# Swapping side chains on a minibinder for single-stranded DNA-binding protein

How do you grip a protein surface where acids, bases and aromatic rings sit side by side? That is the problem posed by this site, mostly β-strands, on bacterial single-stranded DNA-binding protein.

Here is the target: MSRSLNKVTLIGNLGADPEIRTTPNGSKVAQFSLATGRQWTSASGEKQEKTEWHKCVAWNAKGRGTGLADVIERYVKKGDKLYVEGEIQYRQYEDKDKQTRYVTEINVREILLLGGGKGGDGGFESARPAKAASGKGGDAGFSDFPEAMDGDDDLPF

And here is our starting minibinder, 68 residues long: GPGEEESEEAAYMRLKLEMFFGTLRQFIAKGDLKTFKSFAEQMYPEEDLPDWAYEEYQKLLAELEAKQ

Predicted starting complex, target first:
């Protein structure tokens, strides 16, 4: 088993409330879509922009630290601005013509509520202390990989 | 290993698609056809959906279009 790094960080907004479900194994899962914007100038000199939707999936497996799906269910709403950290996963399924298709998901390991939505008030809306205290999965495998080296290959210009 | 029986992975994929439809229903409530189509194409293009999901997508799309 060789060492590798699979890390994505995103800051964006939710376009809809998260969807929450419990699997047959009793694990809670939250799915939400995070929007990020790209801007560039076209060949004709016009300012262009595009919204990229990122499919984010967060788990709340029993006996595994904080309830990340519980946090999302309770505190994350449409319009909220979130920092998301996680891993890219590719899932397979068959389409209506029986062809294998792939979908890209972000398996969320950490969130931080950045404000902007009106989640009201419970007084504890940041996931950062929870990650510092108990982080799921990240505690076990989160050893020493560098944080920073993200680049955008498609930056607008 | 996919026989004709639904594996745990296929059941999980079905659950994820049901969550995708939950999000689409939120866009229907807003009446936002443009966002509905743009989002759906980026998440699960309609031509890539399994049969049962394709039928559900078409039903939701028709519902939203009727609201326009």
């Amino acid at each position: 088993m060789s060492r590798s790094l699979n890390k994505v960080t995103l800051i964006g907004n939710l376009g809809a409330d998260p969807e929450i479900r419990t699997t047959p194994n009793g694990s809670k899962v939250a799915q939400f879509s995070l929007a990020t914007g790209r801007q560039w100038t076209s060949a004709s000199g016009e300012k262009q922009e595009k919204t990229e939707w990122h499919k984010c999936v967060a788990w709340n497996a029993k006996g595994r630290g904080t309830g990340l799906a519980d946090v999302i269910e309770r505190y994350v709403k449409k319009g909220d601005k979130l920092y998301v950290e996680g891993e890219i996963q590719y899932r397979q399924y068959e389409d209506k013509d029986k062809q294998t298709r792939y979908v890209t998901e972000i398996n969320v390991r950490e969130i931080l509520l950045l404000g902007g939505g009106k989640g009201g008030d419970g007084g504890f809306e940041s996931a950062r202390p929870a990650k510092a205290a108990s982080g799921k999965g990240g505690d076990a495998g989160f050893s020493d990989f560098p944080e920073a080296m993200d680049g955008d290959d498609d930056l607008p210009f | 290993g996919p026989g004709e029986e639904e594996s745990e992975e296929a059941a999980y994929m079905r659950l994820k698609l049901e969550m995708f439809f939950g999000t689409l229903r939120q866009f229907i409530a807003k009446g936002d056809l443009k966002t509905f189509k743009s989002f759906a194409e980026q998440m699960y293009p309609e031509e890539d959906l399994p049969d049962w999901a394709y039928e559900e997508y078409q039903k939701l799309l028709a519902e939203l279009e009727a609201k326009q």

Every structure and every effect on binding here is computed by a predictive model, and none is measured. Each candidate makes one swap in the best design so far.

## p.Lys16Met

In simulations of the complex, the p.Lys16Met variant is predicted to bind far more favorably than the starting design. The lysine, on helix 1, forms a salt bridge with target Glu105 but also sits near the positive target Arg91. Methionine keeps the backbone hydrogen bond to target Gln31 and rests against target Val57, while binder Tyr12 now hydrogen-bonds to Glu105. Relieved repulsion and new nonpolar contact plausibly outweigh the lost bridge. We carry this swap forward.

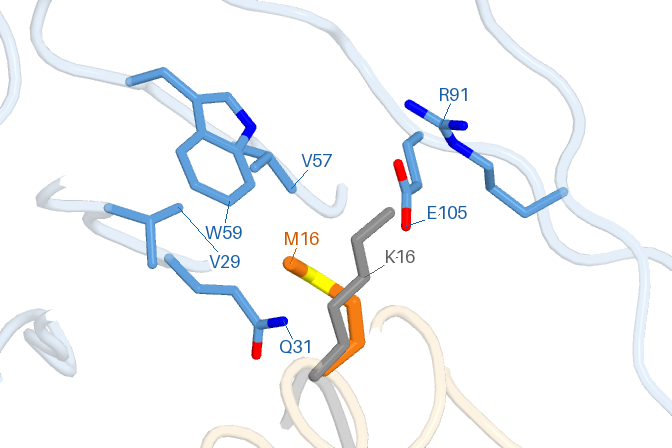
The p.Lys16Met swap, with the old side chain gray, the new one orange, and target residues, including Val57, Arg91 and Glu105, blue. These views use one predicted model apiece and draw its polar contacts as dashes; the discussion ignores those that don't recur across predictions.

## p.Phe20Tyr

The binder bearing p.Phe20Tyr is predicted to engage the target more tightly than the best design so far. Phenylalanine, on helix 1, only grazes target Gln31, whereas tyrosine hydrogen-bonds to it. That bond comes from the binder's backbone, so the added hydroxyl may act indirectly, perhaps by adjusting how the helix sits. We keep Tyr20 alongside Met16.

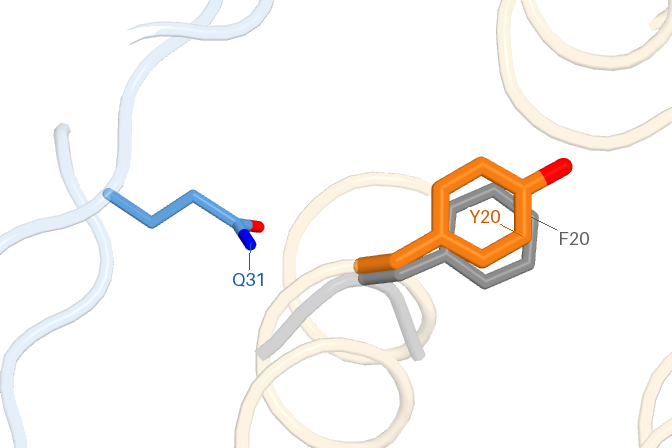
The p.Phe20Tyr swap beside target Gln31.

## p.Met43Gln

Scoring p.Met43Gln predicts essentially unchanged binding. Methionine, on helix 2, lies across target Trp53, His54 and Lys55. Glutamine stays against Lys55 and hydrogen-bonds to it and to the Trp53 backbone. Polar bonds apparently compensate for lost packing, and Met43 stays.

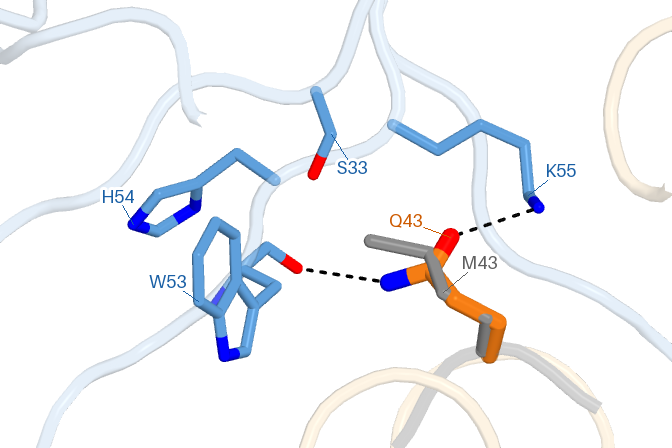
The p.Met43Gln swap with target Trp53, His54 and Lys55.

## p.Leu17Phe

Scoring of p.Leu17Phe places its predicted binding about level with that of the best design so far. Leucine, on helix 1, has no lasting target contact. Phenylalanine reaches target Tyr93, and binder Met13 meets target Arg91, but binder Met16 loses its bond to target Gln31. These changes may cancel, and we keep leucine.

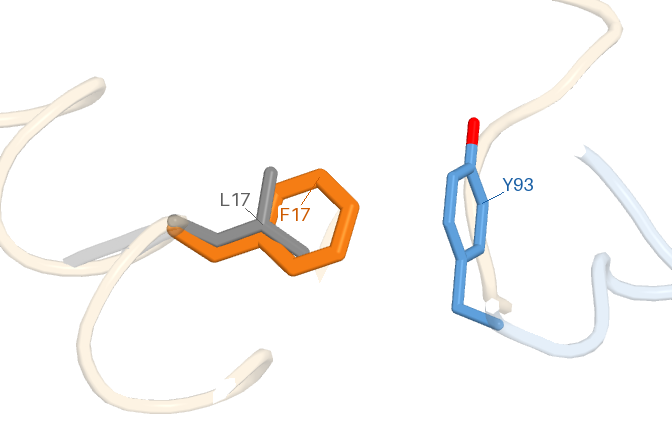
The p.Leu17Phe swap beside target Tyr93.

## p.Gln26Arg

The p.Gln26Arg swap seems to diminish predicted affinity. From helix 1, glutamine hydrogen-bonds to target Glu19 and the backbone of target Asp17. Arginine replaces those bonds with salt bridges to both acids. That sounds attractive, but this patch may value a well-placed amide above an opposite charge. Gln26 stays.

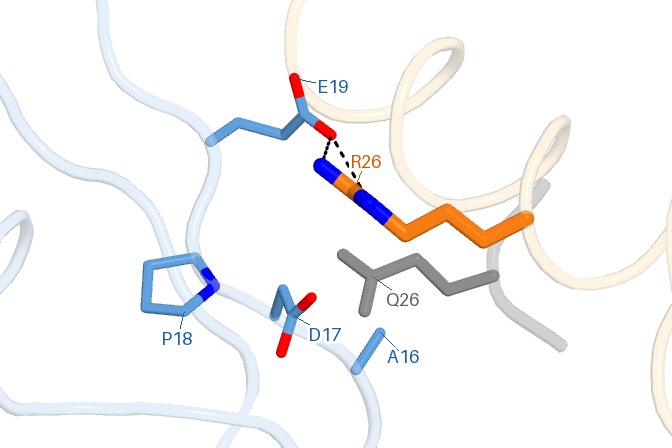
The p.Gln26Arg swap with target Ala16, Asp17 and Glu19.

## p.Phe39Leu

In simulations, the p.Phe39Leu variant is predicted to bind about as favorably as the best design so far. Phenylalanine, on helix 2, touches target Ser33 and Trp53, while the smaller leucine reaches only Trp53. Binder Thr35 and Ser38 also pick up that tryptophan, possibly making up the difference. We retain Phe39.

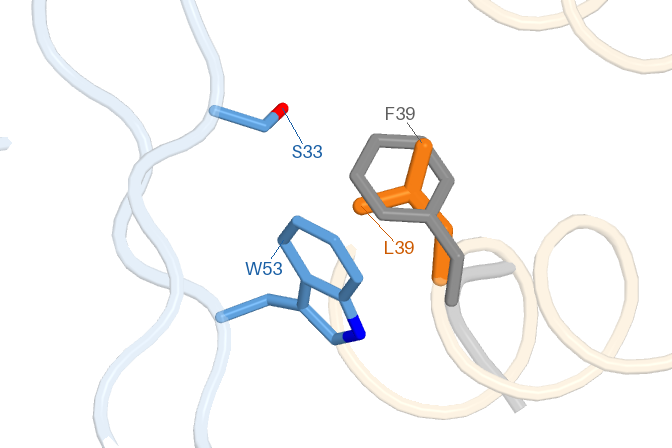
The p.Phe39Leu swap with target Ser33 and Trp53.

## p.Pro50Gln

The binder bearing p.Pro50Gln is predicted to hold the target far less tightly than the best design so far. This loop proline leans on target Tyr93. Glutamine does too, and adds target Asp95, but look at its neighbors: binder Tyr44 loses Tyr93, and binder Leu49 loses its backbone-to-backbone bond with target Lys96. Proline's rigidity probably organizes the loop, and we keep it.

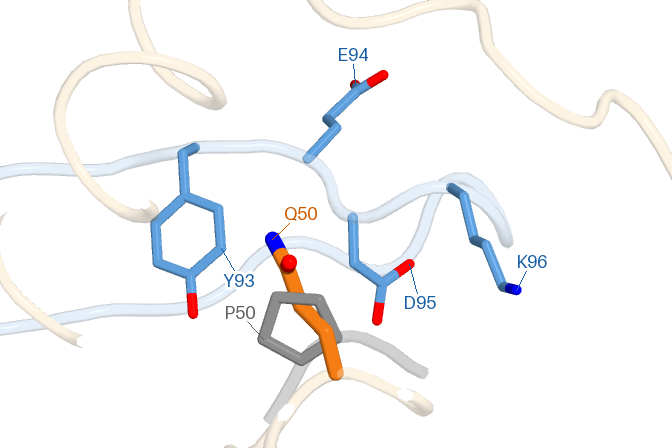
The p.Pro50Gln swap with target Tyr93, Asp95 and Lys96.

## p.Gln42Val

Scoring p.Gln42Val suggests little change in predicted binding. Glutamine, on helix 2, hydrogen-bonds to the backbones of target Thr51 and Trp53. Valine simply nestles against Trp53, and binder Gln26, Phe27 and Met43 each shed some packing. The contacts do not explain why these losses cost so little. Gln42 remains.

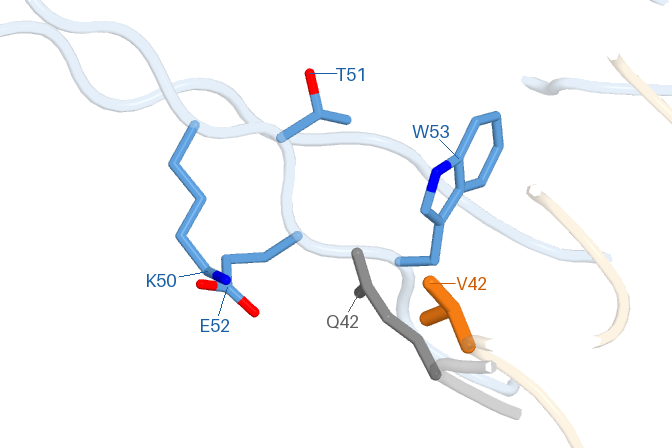
The p.Gln42Val swap with target Thr51 and Trp53.

## p.Met16Lys

Scoring of p.Met16Lys places it far below the best design so far in predicted binding. Restoring lysine brings back both the salt bridge to target Glu105 and the unfavorable proximity to target Arg91. Contact with target Val57 disappears, binder Tyr12 lets go of Glu105, and binder Met13 leaves target Val103. This supports our earlier reading, now with Tyr20 present, and Met16 stays.

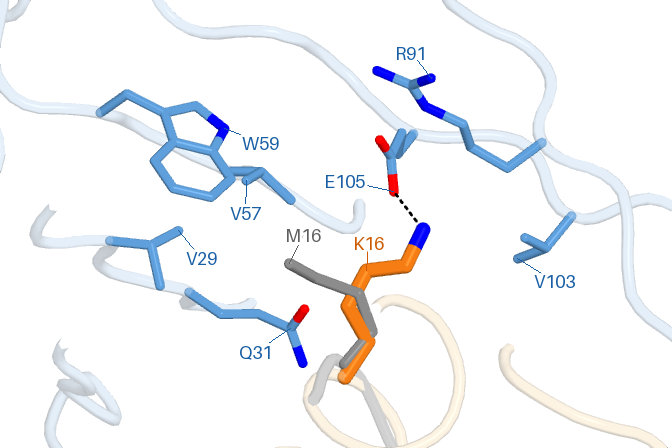
The p.Met16Lys swap with target Val57, Arg91 and Glu105.

## p.Asp51Leu

The p.Asp51Leu swap seems to leave predicted affinity intact. Either side chain, on helix 3, lies against target Lys96, so the negative charge appears dispensable. Binder Tyr54 gains contact with Lys96, while binder Tyr12 loses target Trp59. We keep aspartate.

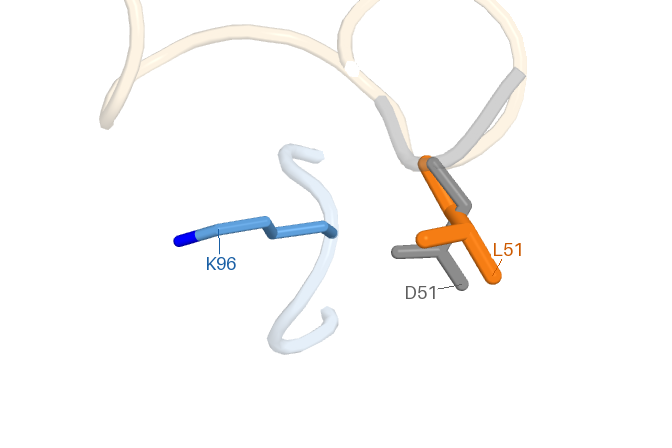
The p.Asp51Leu swap beside target Lys96.

## p.Ile28Leu

In the simulated complex, the p.Ile28Leu variant is expected to bind about as well as the best design so far. Neither isomer makes sustained target contact from this helix 1 position, which probably explains the tie. Binder Tyr54 again meets target Lys96, without evident benefit. Isoleucine stays.

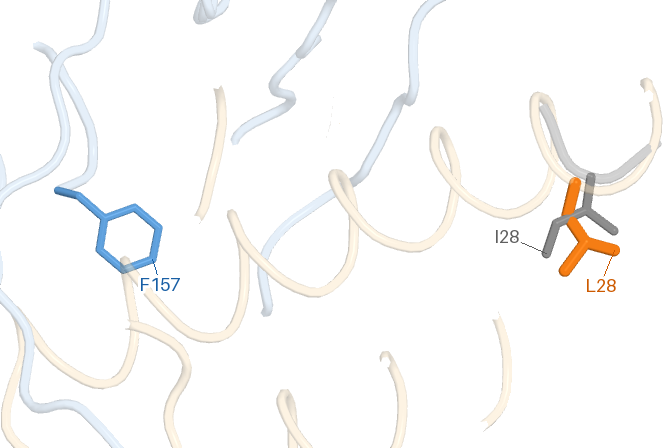
The p.Ile28Leu swap, shown with target Phe157.

## p.Asp48Glu

The binder bearing p.Asp48Glu is expected to engage the target about as tightly as the best design so far. Both loop acids form a salt bridge with target Arg101 and bond through their backbone to target Tyr93. Glutamate avoids the nearby negative charge of target Asp95, but the shared contacts seem to matter more. We retain Asp48.

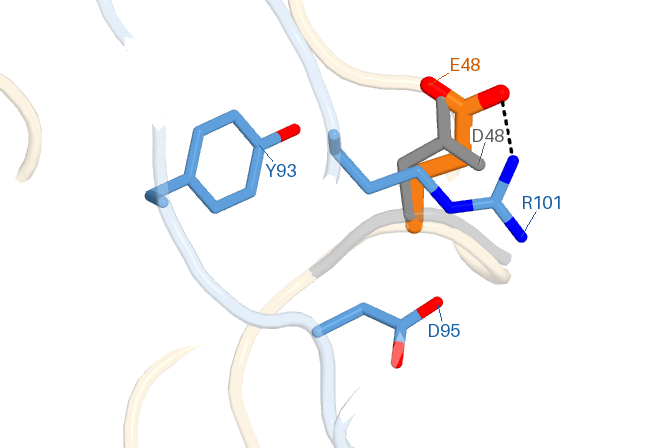
The p.Asp48Glu swap with target Tyr93, Asp95 and Arg101.

## p.Met19Phe

Scoring p.Met19Phe predicts much poorer binding. Methionine, on helix 1, fits among target Glu19, Arg21, Val29 and Gln31. Phenylalanine touches all of these plus target Ile20, yet binder Met16 and Tyr20 both lose their backbone bonds to Gln31. The rigid ring may prop the helix out of position. Met19 stays.

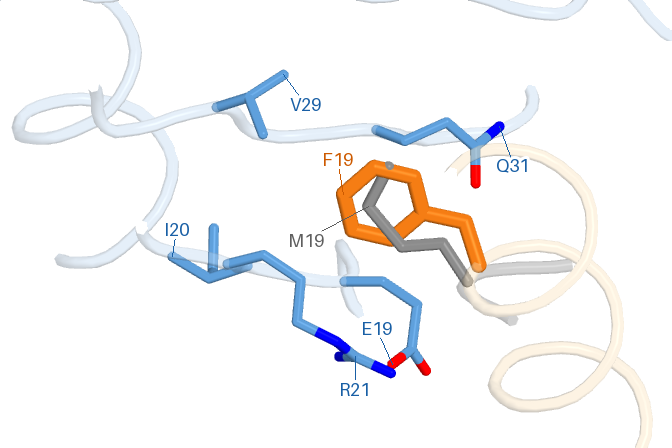
The p.Met19Phe swap with target Glu19, Ile20, Arg21, Val29 and Gln31.

## p.Lys30Glu

Scoring of p.Lys30Glu puts it roughly level with the best design so far in computed binding. Lysine, on helix 1, sits near target Lys78, and glutamate turns that like-charge pairing into a salt bridge. Why no gain? Water may screen these charges enough to make either pairing unimportant. We keep Lys30.

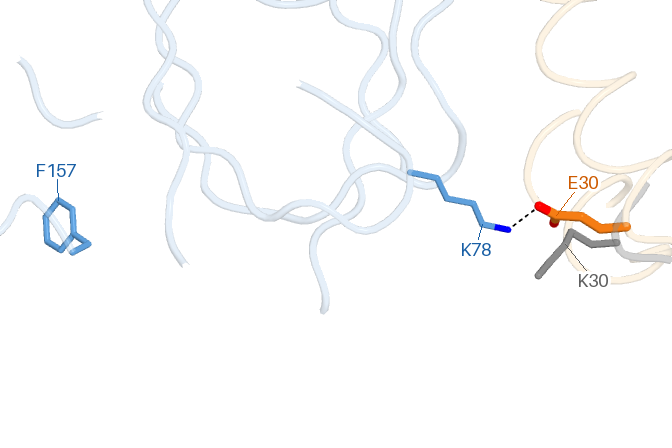
The p.Lys30Glu swap with target Lys78 and Phe157.

## p.Tyr44Gln

The p.Tyr44Gln swap seems to diminish predicted affinity sharply. This loop tyrosine lies against target Lys55, Tyr93 and Val103. With glutamine, the binder cannot be placed reliably, so we have no new contacts to read. The broad aromatic face likely provides an anchor that a slim amide cannot. Tyr44 stays.

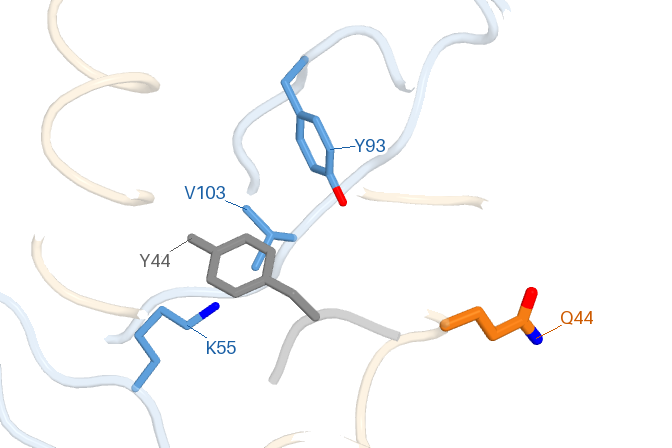
The p.Tyr44Gln variant laid onto the earlier design's pose, with target Lys55, Tyr93 and Val103.

## p.Gly22Arg

In simulations, the p.Gly22Arg variant is predicted to bind less favorably than the best design so far. Glycine, on helix 1, hardly reaches target Glu19. Arginine presses against that acid and forms a salt bridge, but also approaches target Arg21. Repulsion or added bulk may outweigh the bridge, and we keep glycine.

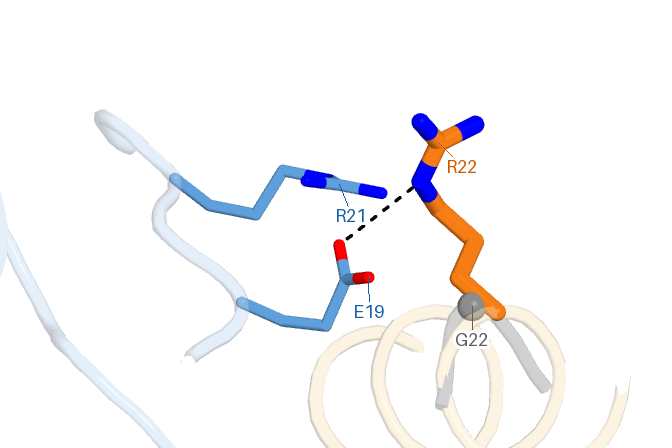
The p.Gly22Arg swap with target Glu19 and Arg21.

## p.Glu47Asn

The binder bearing p.Glu47Asn is predicted to hold on about as tightly as the best design so far. The loop glutamate's backbone hydrogen-bonds to target Lys96, whereas asparagine only brushes target Asp95 and Lys96. Binder Tyr54 settles against that lysine, perhaps compensating. Glu47 remains.

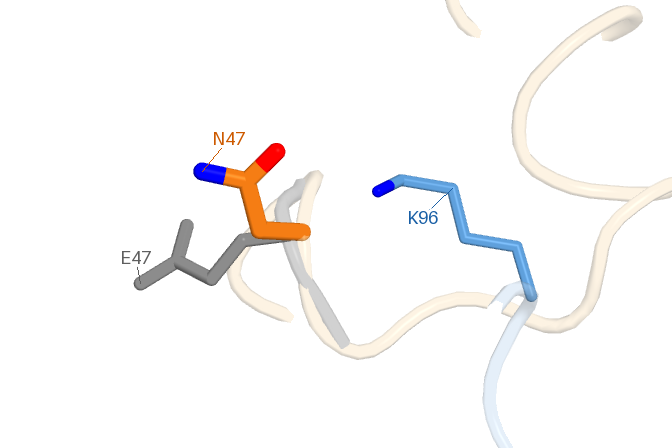
The p.Glu47Asn swap beside target Lys96.

## p.Met43Ile

Scoring p.Met43Ile suggests about the same modelled binding. Isoleucine keeps target Trp53 and Lys55 but misses His54. Binder Thr35 and Ser38 gain contact with Trp53, while binder Tyr20 loses its bond to target Gln31. As with glutamine, the position looks tolerant, and we leave Met43 in place.

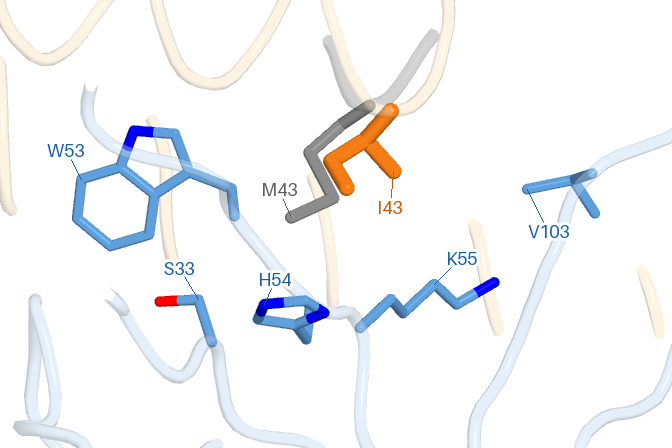
The p.Met43Ile swap with target Trp53, His54 and Lys55.

## p.Met19Arg

Scoring of p.Met19Arg places its predicted binding far below that of the best design so far. Methionine's fit among target Glu19, Arg21, Val29 and Gln31 gives way to a complex too uncertain to interpret. A positive charge beside Arg21 may be unwelcome, and arginine, like phenylalanine, may simply be too large. We keep methionine.

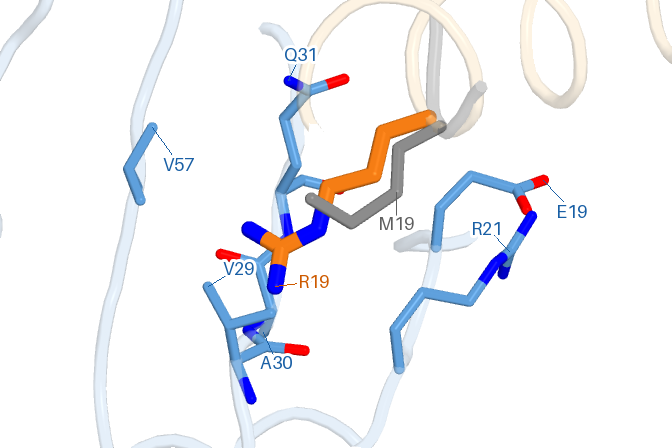
The p.Met19Arg variant laid onto the earlier design's pose, with target Glu19, Arg21, Val29 and Gln31.

## p.Lys16Met + p.Phe20Tyr

The best design overall carries p.Lys16Met + p.Phe20Tyr. Its interface is confidently modelled, and its predicted binding is far better than the starting design's.

Here is its sequence: GPGEEESEEAAYMRLMLEMYFGTLRQFIAKGDLKTFKSFAEQMYPEEDLPDWAYEEYQKLLAELEAKQ

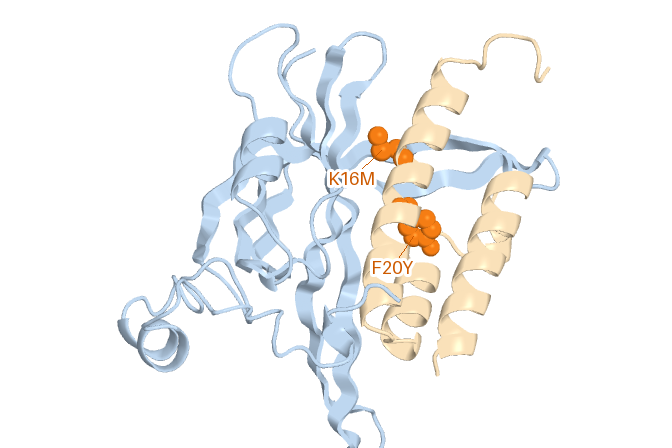
The whole final complex, with the target pale blue, the binder pale orange and the p.Lys16Met + p.Phe20Tyr side chains as orange spheres.

So what does this target want? On binder helix 1, the predictions favor an uncharged, flexible methionine at 16, against target Val57, and another at 19, where both larger replacements fare far worse. They prefer tyrosine to phenylalanine at 20, and a hydrogen-bonding glutamine at 26. In the binder's loop, they favor aromatic Tyr44 and rigid Pro50 around target Tyr93, and accept either acid at 48, opposite target Arg101. Helix 2 covers target Trp53 with more latitude, tolerating the individual swaps tried at 39, 42 and 43.

The predictions disfavor positive side chains at binder positions 16, 19, 22 and 26, a bulky ring at 19, and glutamine at 44 or 50. No candidate that adds a salt bridge improves predicted binding, so before pairing a charge on this surface, check what sits beside it and which packing or hydrogen bonds you would give up.